# Substitutions in a minibinder against a Lysobacter lumazine-binding family protein

The target is a lumazine-binding family protein from Lysobacter, possibly a single domain of it.

Target sequence: MLASALVLLLPWCGAAAQAQAAPSPEANKLVPTASAEDYAAVRKVLDRYIEAGRQGKSELMRTAFLPQATIHGLAPDGSLSGGPIRSLFDYIDSAPAAKQLQAQIVSIEIVGSVAQVRVESDHWNGARYSDLFQLLKVGGEWKILSKIYHTH

Starting binder sequence: GYRFLKEFSDEERERLTREYLAENRPGLSPEELDRLVKGVLFVLKFMPGSIVNVPDSEEPLPNATEGENWVHRVRLAAMPVFKYLYREYERRQ

A model of the two together, with the target as the first chain:
Amino acid sequence: MLASALVLLLPWCGAAAQAQAAPSPEANKLVPTASAEDYAAVRKVLDRYIEAGRQGKSELMRTAFLPQATIHGLAPDGSLSGGPIRSLFDYIDSAPAAKQLQAQIVSIEIVGSVAQVRVESDHWNGARYSDLFQLLKVGGEWKILSKIYHTH
Amino acid sequence: GYRFLKEFSDEERERLTREYLAENRPGLSPEELDRLVKGVLFVLKFMPGSIVNVPDSEEPLPNATEGENWVHRVRLAAMPVFKYLYREYERRQ
Repeated sequence: MLASALVLLLPWCGAAAQAQAAPSPEANKLVPTASAEDYAAVRKVLDRYIEAGRQGKSELMRTAFLPQATIHGLAPDGSLSGGPIRSLFDYIDSAPAAKQLQAQIVSIEIVGSVAQVRVESDHWNGARYSDLFQLLKVGGEWKILSKIYHTH
Repeated sequence: GYRFLKEFSDEERERLTREYLAENRPGLSPEELDRLVKGVLFVLKFMPGSIVNVPDSEEPLPNATEGENWVHRVRLAAMPVFKYLYREYERRQ
């Protein structure tokens, strides 16, 4: 037991001098860092969402979303509202263009294949929204999986 | 509250909404009716709180855009649909 820990630890610790005792260049490379290209691509996805609202044309945003995407928020009584994203597409096509829309991408956070984005929107046909988006990089392309919203 | 809305399938909510609006908003073209139905369904499903405190007037809002006035009309239509759906929910209990 102690001889095993001492003897095996010393030659094993000689190998362990290459192990987890200190950060290595390979360990630092395992931490994903987002590239400028990733931030630009995520921004373009959200720009398609915003422009679709401004133009009143859901076709401009459809490819920004995964088919499985959802939209959710809370009703005033605290109950969950929401469901599949296709209802948003139908609404966008039914409403006039929101030509006064002022939307700001406030933050973009990327970790490997996952991203989250905050958008603040005002004058969306008279409404003010705060939206949080979650995205995945699927097949080399960033796509929105989830939108949650707060209506002011 | 608003929980009763989940007792209807999406298909039932659309059918009831379309039937109500077709009967109670005469003079709409089929396209206008379809757009109003979609607007009302979106509001009731995703923004049901927006139907409170809606002014009791179909007059255009002062200094409002076309989009703002359309949203105003959708909210005006959504309130009676909400009440109709609630009465239907109560009948099923």

All structures here are predicted, and the effect of each substitution is inferred from the modelled interface rather than measured.

## Design 1: V52L

V52L, in a loop of the binder, is expected to help. Neither valine nor leucine makes steady contact with the target in these models, so the contacts do not explain the gain. The longer hydrophobic side chain may settle the loop differently. The design becomes the incumbent, and Leu52 is carried forward.

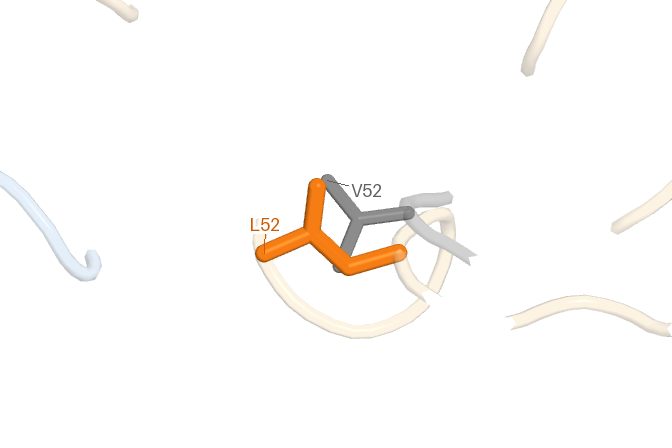
V52L on the binder, with the old side chain gray and the new one orange; target residues, blue in the close-ups, are too distant to be drawn here. These views use one predicted model apiece and draw its polar contacts as dashes; the text follows the consensus of the predictions, so the two can differ.

## Design 2: W70N

W70N, in binder helix 4, is expected to hurt badly. In the incumbent, Trp70 lies against the target's Tyr91, Ser94, Ala95 and Pro96, where a helix runs out into a loop. With asparagine, the binder has no reliably predicted placement. A small polar amide probably cannot cover the aromatic and aliphatic surface that the broad indole ring does. Trp70 stays.

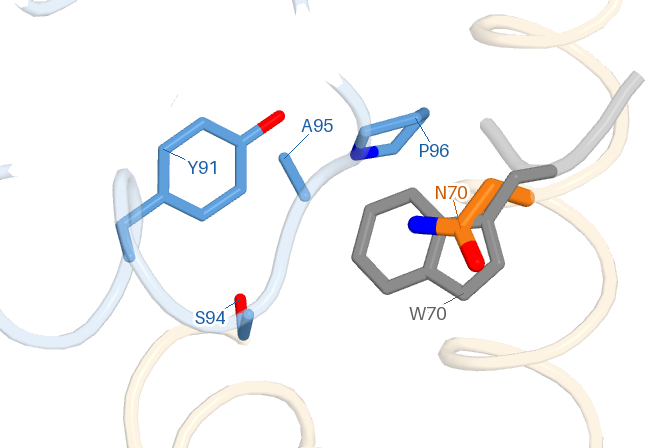
W70N beside target residues Tyr91, Ser94, Ala95 and Pro96.

## Design 3: G67S

G67S, also in helix 4, is expected to do serious harm. Gly67 only grazes the target's Pro96 and Asn125, yet the serine version yields no trustworthy model of the complex. There may be no room for a side chain here, or the binder may need a backbone shape that glycine adopts most easily. The incumbent keeps its glycine.

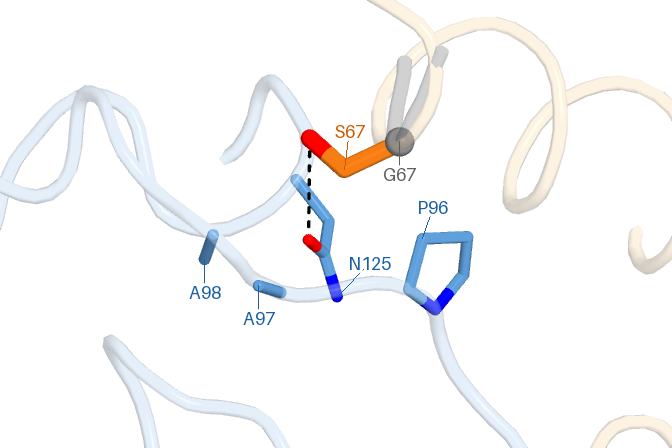
G67S with target residues Pro96, Ala97, Ala98 and Asn125.

## Design 4: W70Y

W70Y in helix 4 is expected to make little difference. Tyrosine keeps tryptophan's packing against the target's Tyr91, Ala95 and Pro96, and meets Ser94 with a hydrogen bond in place of packing. Elsewhere, binder Lys45 gains a backbone-to-backbone hydrogen bond with target Gly82, but the new bonds bring no net advantage. Set beside the asparagine result, this suggests that the patch mainly needs an aromatic face. The incumbent retains Trp70.

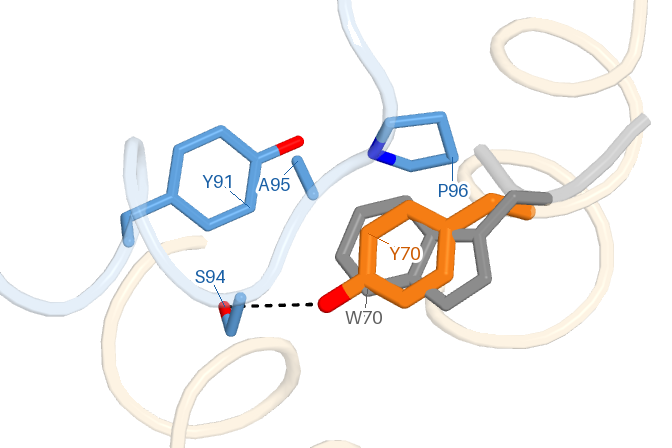
W70Y against target residues Tyr91, Ser94, Ala95 and Pro96.

## Design 5: Y2L

With Y2L, in binder helix 1, the interface is expected to suffer greatly. Tyr2 rests on the target's Ala75, Pro76 and Asp77, and its backbone hydrogen-bonds to Asp77. The leucine variant cannot be placed on the target with confidence. Aromatic rings often stack well on proline, and a branched aliphatic group may be a poor stand-in for that flat surface. The substitution is dropped.

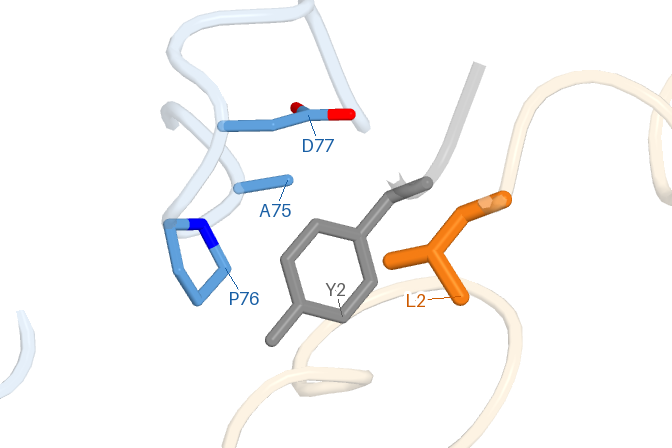
Y2L near target residues Ala75, Pro76 and Asp77.

## Design 6: R35Y

R35Y, in binder helix 3, is expected to hurt severely. Arg35 packs against target Ser94 and hydrogen-bonds to its backbone, whereas with tyrosine the predicted arrangement of the two proteins becomes uncertain. Exposed carbonyls at the end of a helix suit a long, flexible, positively charged donor, and a rigid ring probably cannot reach them in the same way. Arg35 remains.

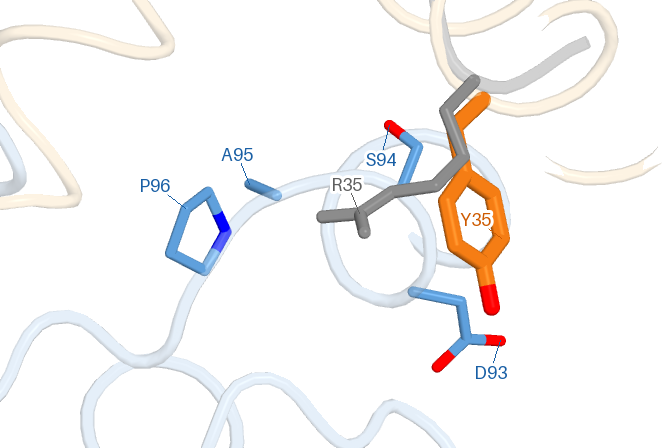
R35Y with target residues Asp93, Ser94, Ala95 and Pro96.

## Design 7: Y2W

Y2W in helix 1 is expected to hurt. Tryptophan preserves the packing on target Pro76 and Asp77 and the backbone hydrogen bond to Asp77, but it gives up tyrosine's contact with Ala75. It fares less badly than leucine, which fits a preference for an aromatic ring, with the larger indole apparently seated less well. The incumbent keeps Tyr2.

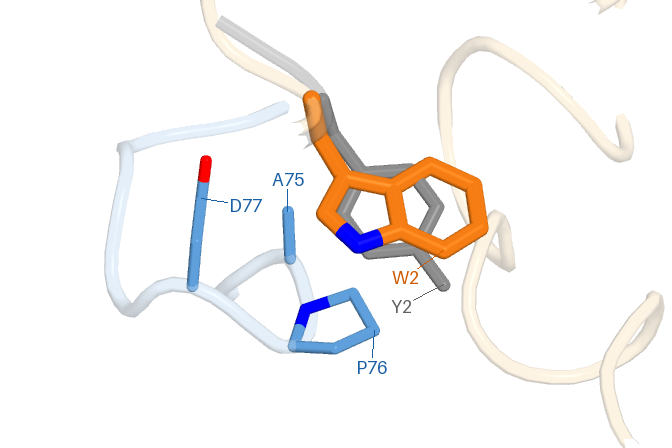
Y2W beside target residues Ala75, Pro76 and Asp77.

## Design 8: E66M

E66M, in helix 4, is also expected to hurt. Glu66 packs against target Pro96, while methionine only brushes it. The more hydrophobic side chain therefore buys no extra packing, and glutamate's charge may be better suited to a partly exposed position. The incumbent is unchanged.

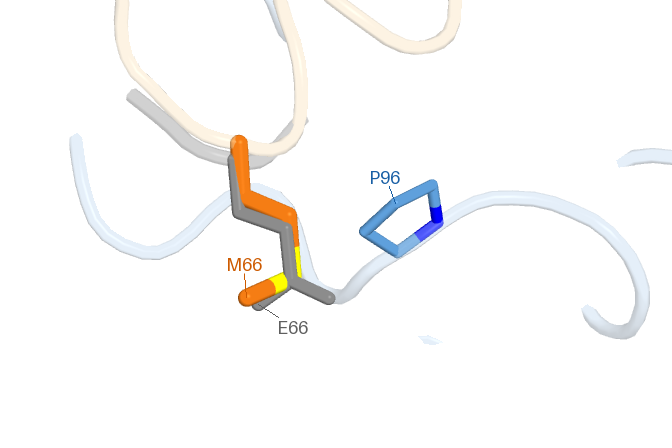
E66M next to target residue Pro96.

## Design 9: F46H

Making F46H in helix 3 is expected to hurt the interface. Phe46 packs on the target's Ile71, Gly82, Ser87 and Tyr149, and its backbone hydrogen-bonds to Tyr149. Histidine keeps that bond and the packing on Ile71, Gly82 and Tyr149, and forms side-chain hydrogen bonds to Ser87 and Tyr149. Meanwhile, binder Tyr2 loses contact with target Ala75. The new bonds may not repay the cost of taking a polar ring out of water and setting it beside Ile71. The substitution is not kept.

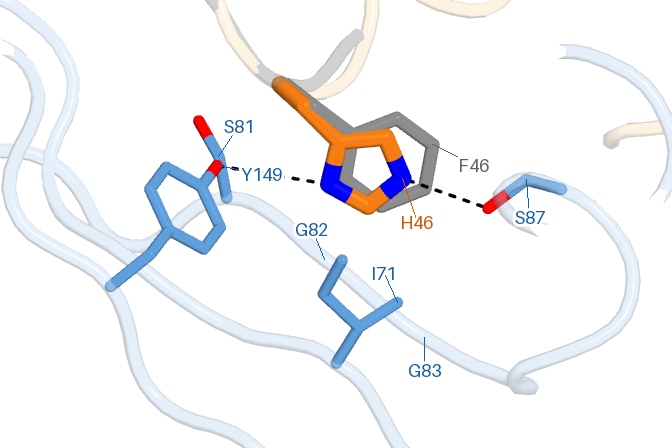
F46H among target residues Ile71, Ser81, Gly82, Gly83, Ser87 and Tyr149.

## Design 10: G49Y

G49Y, in the binder loop after helix 3, is expected to hurt. Gly49 makes only glancing contact with target Pro76. Tyrosine packs against that proline, but binder Tyr2 loses its contact with neighboring target Ala75. The added ring may crowd a spot that Tyr2 already uses, or the loop may depend on glycine's flexibility. Gly49 stays.

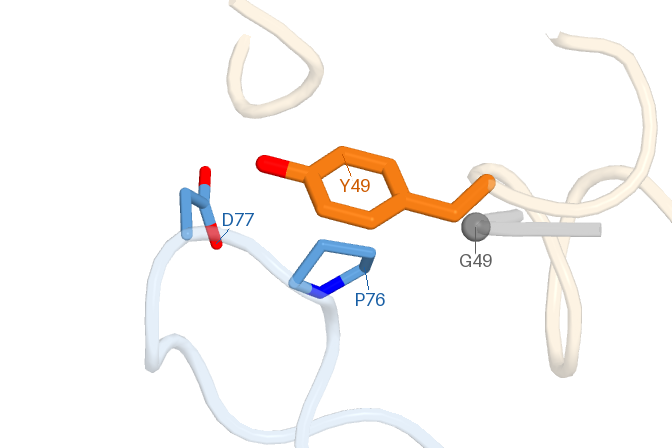
G49Y near target residues Pro76 and Asp77.

## Design 11: G49M

At the same loop position, G49M is expected to do harm as well. Methionine packs on target Pro76 where glycine hardly reaches it, and binder Pro48 now touches that proline too. However, binder Tyr2 loses its packing on target Ala75 and Asp77, along with its backbone hydrogen bond to Asp77. Both a rigid and a flexible side chain thus disturb Tyr2, suggesting that bulk here costs more than it gains. The incumbent again keeps glycine.

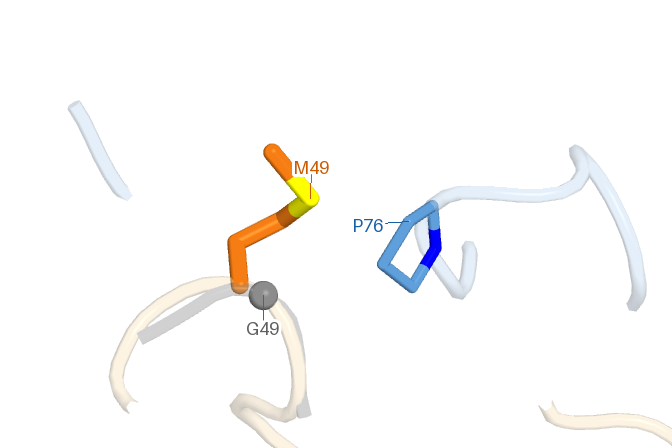
G49M beside target residue Pro76.

## Design 12: F46I

F46I in helix 3 is expected to help greatly. Isoleucine retains phenylalanine's packing on target Ile71, Gly82 and Ser87 and the backbone hydrogen bond to Tyr149, though it no longer packs on that tyrosine.

The neighboring binder residues gain contacts. Lys45 forms a backbone-to-backbone hydrogen bond with target Gly82, Met47 packs on Tyr149, and Pro48 packs on Ser81. The compact, beta-branched side chain plausibly lets this whole stretch settle more closely on the target's strands. The Lys45 bond alone is unlikely to explain the gain, since it also appears with W70Y to no clear benefit. This design becomes the incumbent, carrying Ile46 and Leu52.

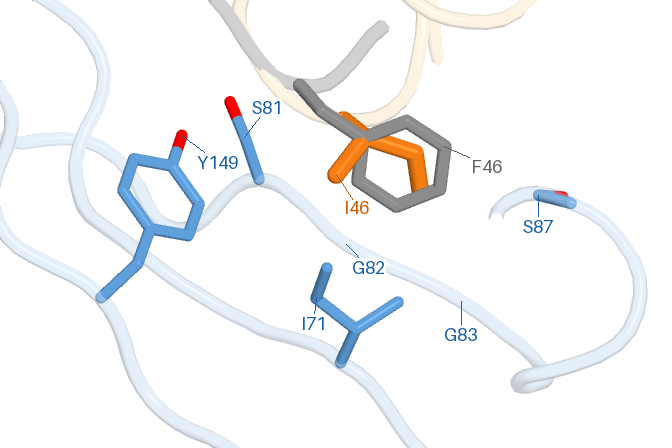
F46I among target residues Ile71, Ser81, Gly82, Gly83, Ser87 and Tyr149.

## Design 13: I46L

I46L, at the same helix 3 position, is expected to hurt badly. Ile46 fits against target Ile71, Gly82 and Ser87 with its backbone bonded to Tyr149, but leucine leaves no dependable model of the complex. The two side chains are isomers of similar hydrophobicity, so shape is the likely distinction: leucine branches one carbon farther from the backbone. Even the larger phenylalanine is accommodated, so size alone is no guide. Ile46 is retained.

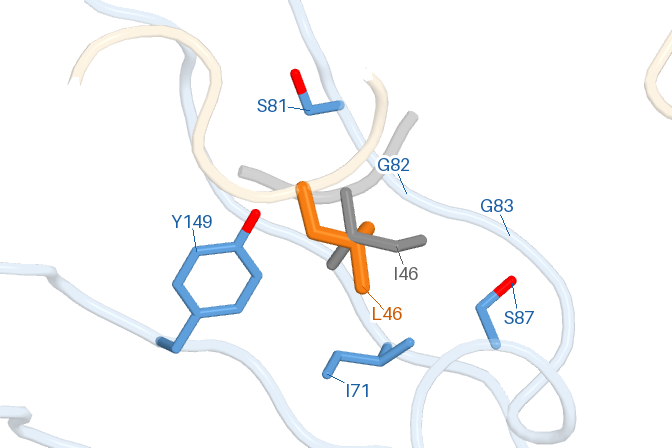
I46L with target residues Ile71, Ser81, Gly82, Gly83, Ser87 and Tyr149.

## Design 14: P80R

P80R, in binder helix 4, is expected to help. Neither residue holds a steady contact with the target, so the contacts offer no explanation. Proline lacks the backbone NH that a helix normally uses for hydrogen bonding, and arginine may give a more regular helix to support Glu68 and Trp70. The design becomes the incumbent, adding Arg80 to Ile46 and Leu52.

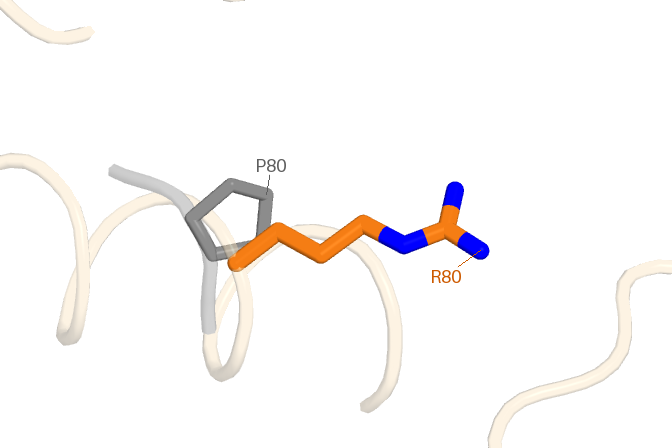
P80R on the binder, with no target residue near enough to be drawn.

## Design 15: F42Y

F42Y, in helix 3, is expected to neither help nor hurt appreciably. Both rings pack on Ser87, Leu88 and Tyr91 along the target helix. The added hydroxyl makes no hydrogen bond to the target, so the shared ring seems to do the work. The incumbent keeps Phe42.

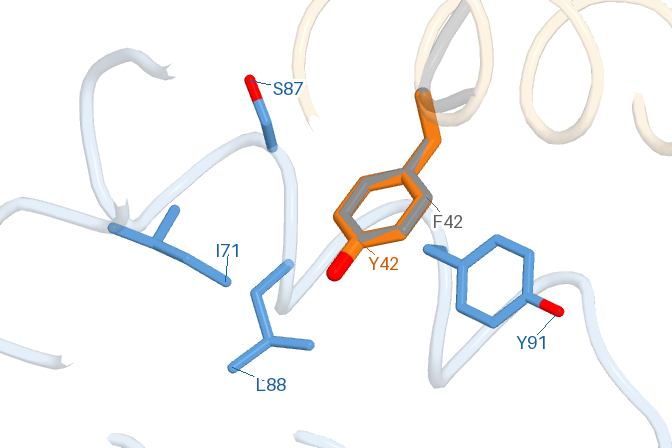
F42Y near target residues Ile71, Ser87, Leu88 and Tyr91.

## The resulting binder

The best design overall is Design 14, which combines V52L, F46I and P80R. Its interface is confidently modelled and is predicted to be far better than that of the starting binder.

Final binder sequence: GYRFLKEFSDEERERLTREYLAENRPGLSPEELDRLVKGVLFVLKIMPGSILNVPDSEEPLPNATEGENWVHRVRLAAMRVFKYLYREYERRQ

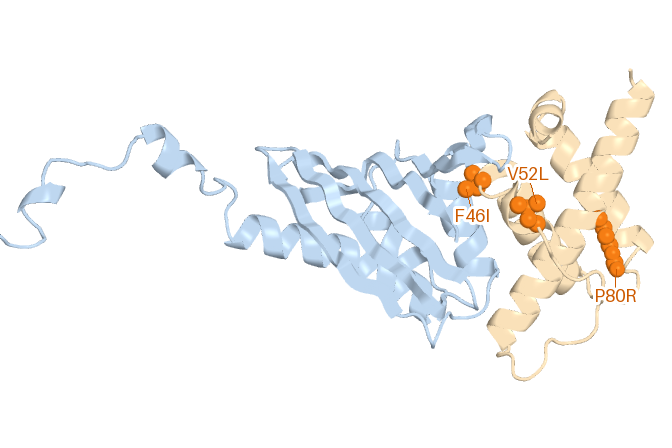
The final complex, with the target pale blue, the binder pale orange, and the side chains changed by V52L, F46I and P80R as orange spheres.

## What this target wants from a binder

The predictions favor isoleucine at binder position 46, seated against target Ile71, Gly82 and Ser87. Around it, the binder's Lys45 and Ile46 backbones hydrogen-bond to target Gly82 and Tyr149, while Met47 covers target Tyr129, Tyr149 and Thr151.

They also favor aromatic rings at three binder positions. Phenylalanine or tyrosine at 42 suits target Ser87, Leu88 and Tyr91. Tryptophan or tyrosine at 70 suits target Tyr91 and Ser94 through Pro96. At position 2, tyrosine is the best tested match for target Ala75 through Asp77.

Among the binder's other residues, the models prefer Arg35 for its reach to the backbone of target Ser94, glutamate over methionine at 66, and glycine at 49 and 67. They also favor Leu52, which touches target Pro76 in the final model, and Arg80, which probably acts through the binder's own fold.

The predictions argue against replacing the rings at 2 and 70 with leucine and asparagine respectively, against tyrosine at 35, and against leucine or histidine at 46. They also discourage adding side chains at the two glycines, and accepting any new contact that displaces binder Tyr2.